An arginine on one strand of the target, a Tat pathway signal sequence domain protein from Streptomyces, places a positive charge in a site otherwise rich in prolines and other nonpolar residues. A 64-residue minibinder faces this site with two helices.

Target sequence: MVTQPEDQGRDVVENVGADRPLLGERWRALSRRARMTIAVSSGSVALGAVLGYVAATRPPPPPPDPVAATTVRITGVQMPQGSSLDFGVTIRIASASAVTLTGSRQGYDGFLQTRPVPVAVLPPGRALVLHTRLNVYCQLPLPPPGTPLLFVTVRNDRREGRAPVVPTAAQTAAIDDAVQRICVH

Starting binder: EPEKYKGMTPAQRRSYIKRNARVANVEAALNGAKGPPYRPEGWTKDDEEDYKALVRAKRAQRAQ

This is the structural model for those sequences.
Amino acid sequence: MVTQPEDQGRDVVENVGADRPLLGERWRALSRRARMTIAVSSGSVALGAVLGYVAATRPPPPPPDPVAATTVRITGVQMPQGSSLDFGVTIRIASASAVTLTGSRQGYDGFLQTRPVPVAVLPPGRALVLHTRLNVYCQLPLPPPGTPLLFVTVRNDRREGRAPVVPTAAQTAAIDDAVQRICVH
Amino acid sequence: EPEKYKGMTPAQRRSYIKRNARVANVEAALNGAKGPPYRPEGWTKDDEEDYKALVRAKRAQRAQ
């Protein structure tokens, strides 16, 4: 039984010529130049895709510090009414970026805030005006100048912090007058 | 000094000391002092953050 030449010759011969590029130098030269052109083009496309992927997947910049973005000002001090033990403070809060007001904290032990700061979203470029009252504990001295009355708690998606509410010199004088009306008749 | 704190609870005394330290630290920072701020007993990370926020607020107020 002779199997080798017949099977090998038939199967290999049948398809080898058609499937193998035995074409002249022209095909190999064209294929090589086409391969180089494809490689360069593919490399350029791959480089562009990598650069595009890196740019598209670059992490977003961190959100701004909510405290630094928030401006808090006292816009009014209201004297005590009658025999009241508290005085009023009007506060304007504005932010350069979106923040959420989540509350407040006492800045001086002698001034107890009796009306909480509401939970509110503050869009960029908008201001919120808050009216609050501070109850005076007459057994404690006046705070030193520059002492914040309270801290407003502000947050964004990443951070939470406290923005101080600092009176000006003129507002400090008005607050001292209010304290004297409350504690010294 | 005990006389300075007469009539205060221990919590009020601690808060008073921290508040005075914060005011002094802020004034020193506004005057260009270098090095770490004074941190009395019980100075927390929150106290540090409040100090920094207050320095920023006071600088912005002076710039107006």

Each candidate makes one change to the baseline, the best design so far. All structures and effects on binding are computed from a model's assessment of the interface, not measured.

## A53R

What does A53R do to affinity? It is predicted to lower it sharply. The binder's Ala53, in helix 2, only grazes the target's Val67, Arg162 and Pro164. With arginine, the model finds no reliable placement for the binder. A long, positive side chain probably crowds this spot and may repel Arg162.

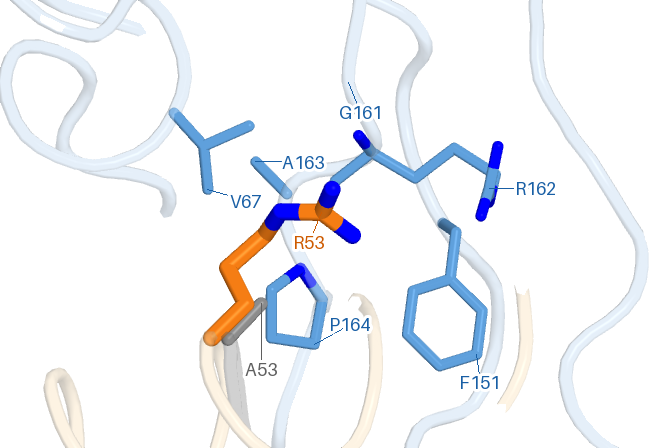
A53R is overlaid on the baseline pose, with the old side chain gray, the new one orange, and target residues including Val67, Arg162 and Pro164 blue. Each close-up shows one of several predicted models, with close polar atoms joined by dashes; the text follows the consensus of the predictions, so the two can differ.

## A53L

How should A53L compare with the baseline? Binding is likely much weaker. Leucine brings no charge to alanine's place beside the target's Arg162, yet the pose again becomes uncertain, which points to size as the problem.

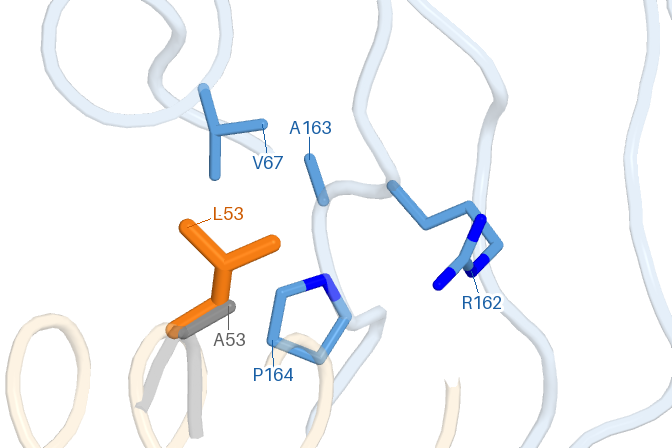
A53L is overlaid on the baseline pose near target Val67, Arg162 and Pro164.

## L54K

Is binding impaired by L54K? Yes, severely, in the prediction. Leu54, in binder helix 2, rests against the target's Pro148 and Pro164, while the lysine version has no dependable pose. Those nonpolar rings presumably offer nothing to offset burying a charge.

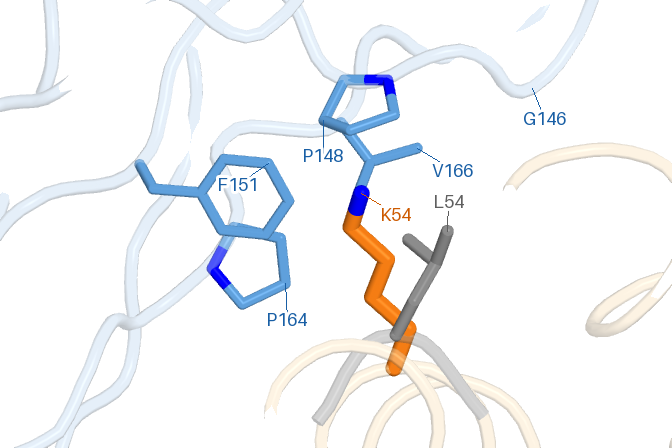
L54K is overlaid on the baseline pose near target Pro148, Phe151 and Pro164.

## D50E

What happens to affinity with D50E? It is predicted to fall. Asp50, in binder helix 2, forms salt bridges with the target's Arg105 and Arg162 and lies against Phe151. Glutamate keeps the charge but leaves the pose uncertain, suggesting that one extra carbon misplaces the acid group.

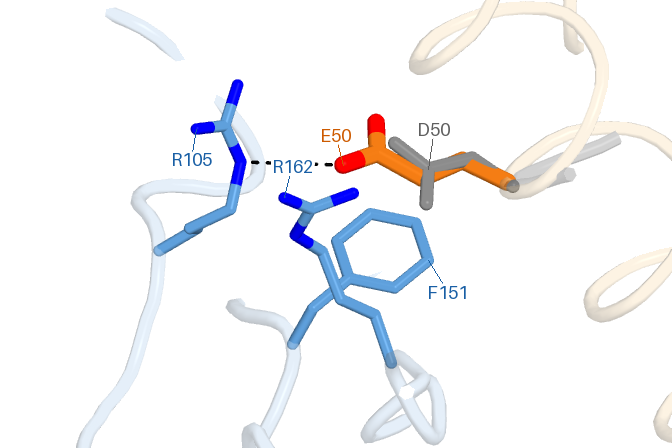
D50E is shown with target Arg105, Phe151 and Arg162.

## R56K

What should we expect from R56K against the baseline? Binding is likely far worse. Arg56, in binder helix 2, pairs with the target's Asp65 and touches Ala68. Lysine could in principle make a similar salt bridge, yet no convincing complex emerges. The contacts do not explain so large a drop.

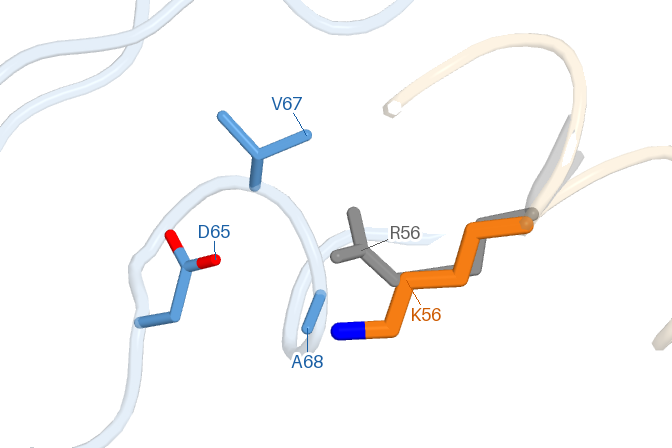
R56K is overlaid on the baseline pose near target Asp65, Val67 and Ala68.

## A53M

Does A53M impair binding? Yes, the predicted loss is large. Methionine is more flexible than leucine, but it too gives no trustworthy pose where the binder's alanine just brushes the target. Three larger side chains now suggest that there is little room here.

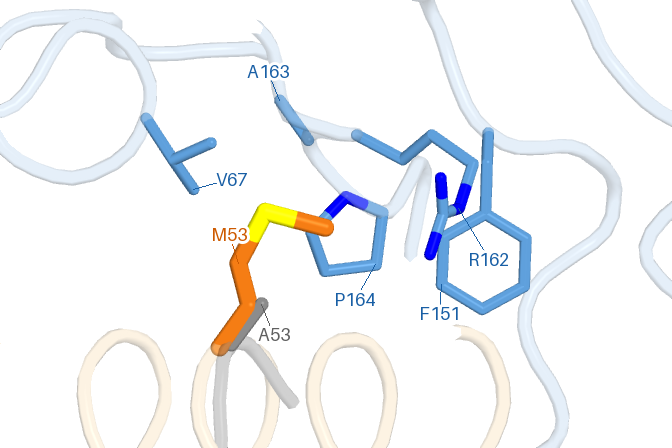
A53M is overlaid on the baseline pose near target Val67, Arg162 and Pro164.

## D46Y

How does D46Y affect affinity? It lowers it, according to the model. Asp46, in binder helix 2, holds the target's Arg162 through a salt bridge, a backbone hydrogen bond and packing. Tyrosine makes no lasting target contact, and the binder's Arg56 also loses its bridge to Asp65. A neutral ring seems a poor substitute for the acid.

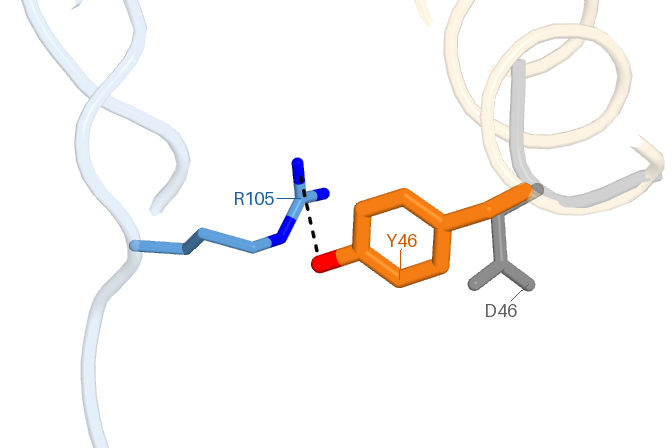
D46Y is shown near target Arg105, with the old binder overlaid on the new pose.

## Q61S

Where should Q61S stand relative to the baseline? Its predicted binding falls far below. Gln61, late in binder helix 2, only skims the target's Val166, yet with serine the binder cannot be placed reliably. Shorter reach may matter, but so light a contact leaves the result largely unexplained.

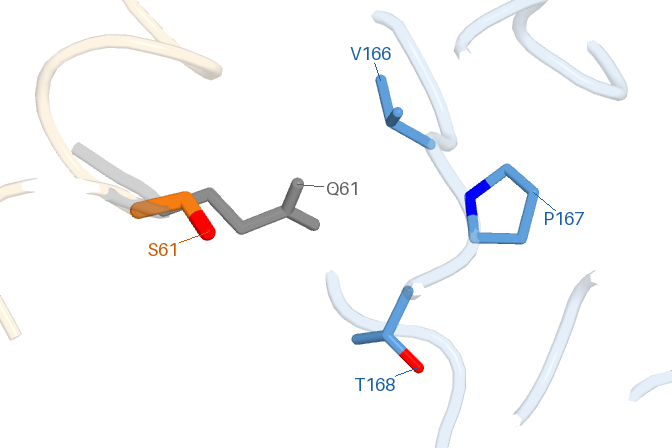
Q61S is overlaid on the baseline pose near target Val166, Pro167 and Thr168.

## R19H

Is binding impaired by R19H? Not at all; it is predicted to improve. Arg19, in binder helix 1, lies against the target's Tyr108 and Thr147 and forms a salt bridge with Asp109. Histidine gives up that bridge and sits against Tyr108 and Pro144, while the binder's Tyr16 also reaches Pro144.

Elsewhere, the binder's Arg22 no longer touches the target's Phe151 or lies near the like charge of Arg105, and binder Arg56 loses its bridge to Asp65. A compact ring may suit the tyrosine and proline surface better, and reduced repulsion may help. R19H joins the baseline.

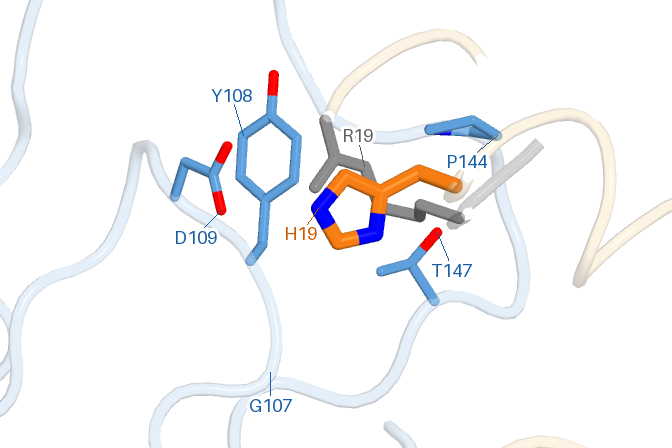
R19H is shown with target Tyr108, Asp109, Pro144 and Thr147.

## R56E

What does R56E do to affinity? It leaves the prediction about unchanged. In this baseline, the binder's Arg56 merely brushes the target's Val67. Glutamate makes no persistent contact, while binder Asp46 gains a salt bridge to Arg105. With the Asp65 pairing already gone, reversing the charge apparently costs little. The baseline keeps arginine.

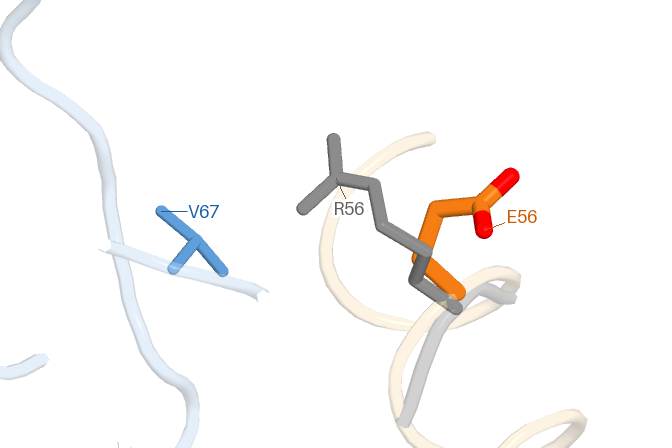
R56E is shown with target Val67.

## V23L

How should V23L fare against the baseline? Binding is likely weaker. Val23, in binder helix 1, rests on the target's Pro144, whereas leucine meets Gly146. The binder's Arg22, Asp46 and Ala53 gain contacts with Gly107, Arg105 and Arg162 respectively, but its Tyr16 comes away from the target's Tyr108. The lost packing may outweigh those gains.

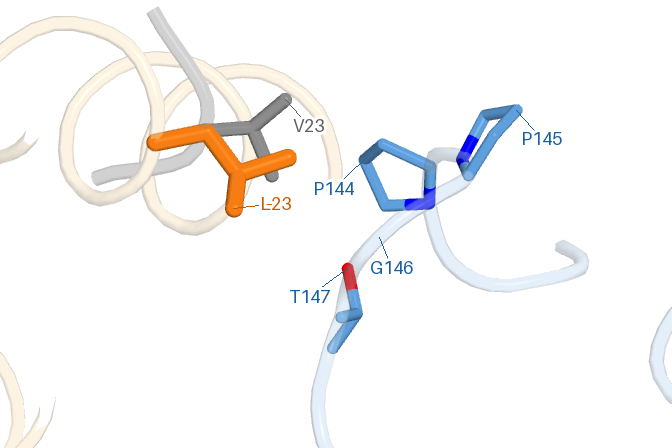
V23L is shown with target Pro144, Pro145, Gly146 and Thr147.

## L54P

Does L54P impair binding? Yes, heavily, by the model's estimate. The binder's Leu54 covers the target's Pro148 and Pro164, and proline leaves no credible pose. It removes leucine's reach and, lacking a backbone amide hydrogen, probably disrupts helix 2.

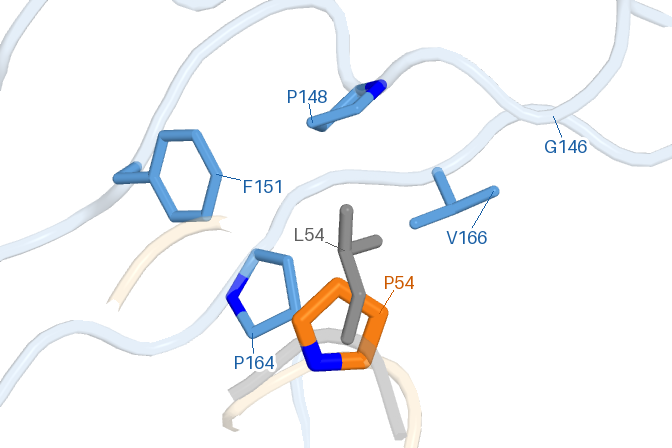
L54P is overlaid on the baseline pose near target Pro148, Phe151 and Pro164.

## V23I

What becomes of affinity with V23I? It is predicted to stay about the same. Like leucine, isoleucine trades the target's Pro144 for Gly146, and binder Asp46 and Ala53 gain the same contacts. This time the binder's Tyr16 keeps hold of Tyr108, which may explain the difference. Valine stays in the baseline.

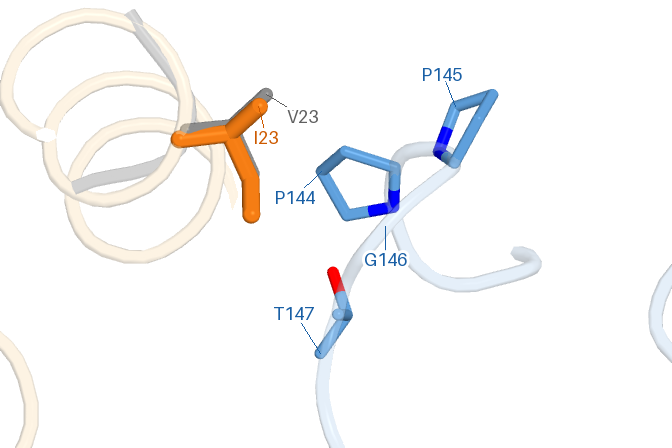
V23I is shown with target Pro144, Pro145, Gly146 and Thr147.

## D50W

What is the outlook for D50W against the baseline? Binding is likely much poorer. The binder's Asp50 bridges the target's Arg105 and Arg162 beside Phe151, and with tryptophan the model settles on no clear arrangement. Lost charge and added bulk probably both count.

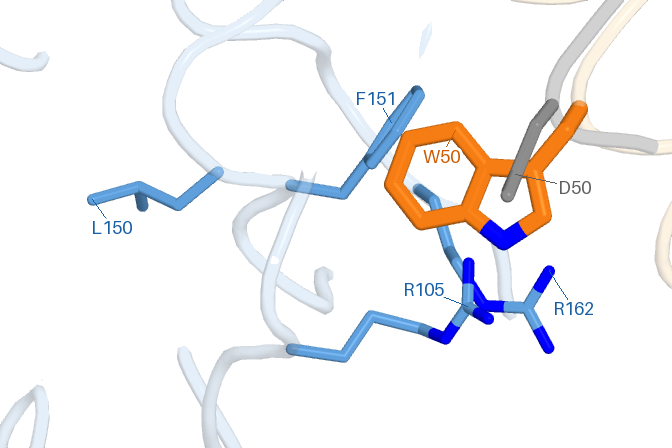
D50W is overlaid on the baseline pose near target Arg105, Phe151 and Arg162.

## D50Y

Is binding impaired by D50Y? Yes, it is expected to suffer greatly. Tyrosine cannot replace aspartate's salt bridges to the target's arginines, and the pose is again uncertain. Taken with glutamate and tryptophan, this suggests that binder position 50 needs both negative charge and short reach.

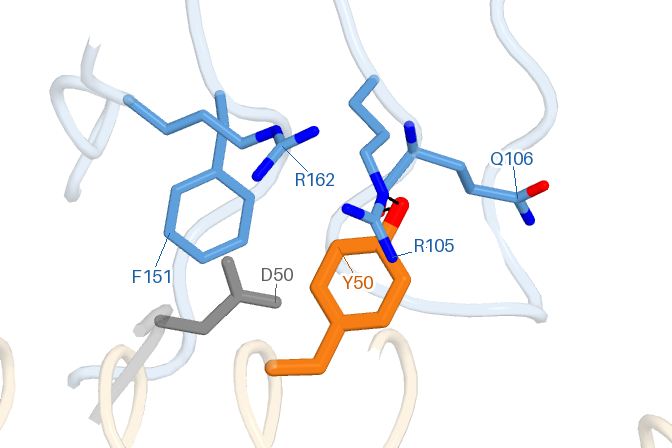
D50Y is shown with target Arg105, Gln106, Phe151 and Arg162.

## R22M

What does R22M do to affinity? It is predicted to raise it. Arg22, in binder helix 1, has no stable target contact in this baseline. Methionine settles against the target's Leu149, as do the binder's His19 and Val23.

Binder Ser15 now hydrogen-bonds to the backbone of the target's Asp109 in place of its earlier bond to that residue, while binder Met8 leaves Leu140 and Asp50 loses its bridge to Arg105. The nonpolar cluster around Leu149 plausibly outweighs these losses. R22M joins the baseline.

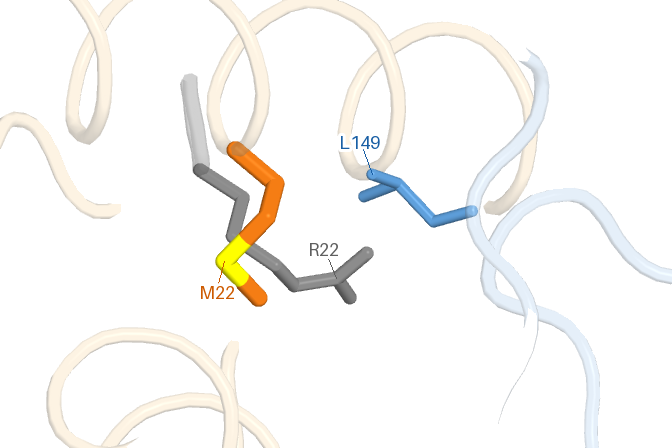
R22M is shown with target Leu149.

## H19I

How should H19I compare with the baseline? Binding is likely comparable. The binder's His19 touches the target's Tyr108, Pro148 and Leu149, while isoleucine meets Thr147. Binder Met22 and Val23 leave Leu149, but Val23 regains Pro144, Met8 regains Leu140, and Ser15 resumes its earlier bond to Asp109. The two arrangements seem to balance, and histidine stays.

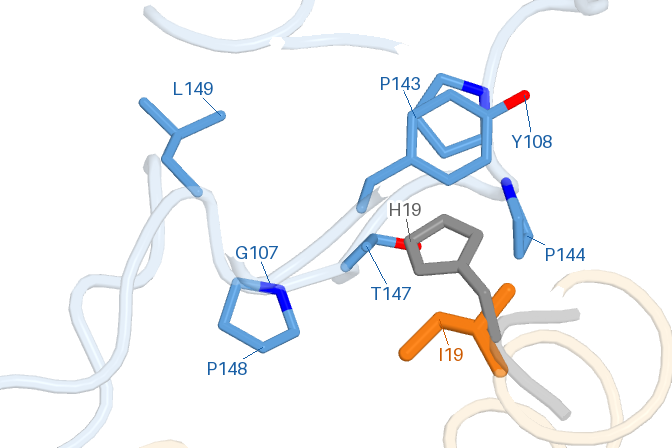
H19I is shown with target Tyr108, Thr147, Pro148 and Leu149.

## What the target asks of a binder

The best design carries R19H and R22M. It is predicted to bind far better than the start, with a confidently modelled interface.

Final binder: EPEKYKGMTPAQRRSYIKHNAMVANVEAALNGAKGPPYRPEGWTKDDEEDYKALVRAKRAQRAQ

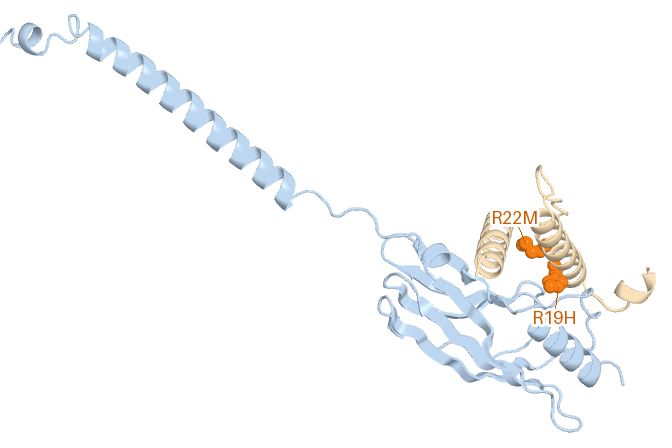
The final complex shows the target in pale blue and the binder in pale orange, with the R19H and R22M side chains as orange spheres.

On binder helix 2, the predictions favor aspartates at 46 and 50, both paired with the target's Arg162. They favor a small alanine at 53 against Pro164, and a nonpolar leucine at 54 over Leu149, Phe151 and Pro164. They also favor keeping binder Gln61, which hydrogen-bonds to the backbone of Val166 in the final model.

On helix 1, they favor packing against the target's loops over long, positive side chains: histidine at 19, with isoleucine comparable, methionine at 22 against Leu149, and valine or isoleucine over leucine at 23.

They disfavor bulk at binder position 53, lysine or proline at 54, tyrosine at 46, and aromatic rings or even glutamate at 50. Position 56 calls for caution, since lysine fares badly in the starting design while glutamate is tolerated once the bridge to the target's Asp65 is gone.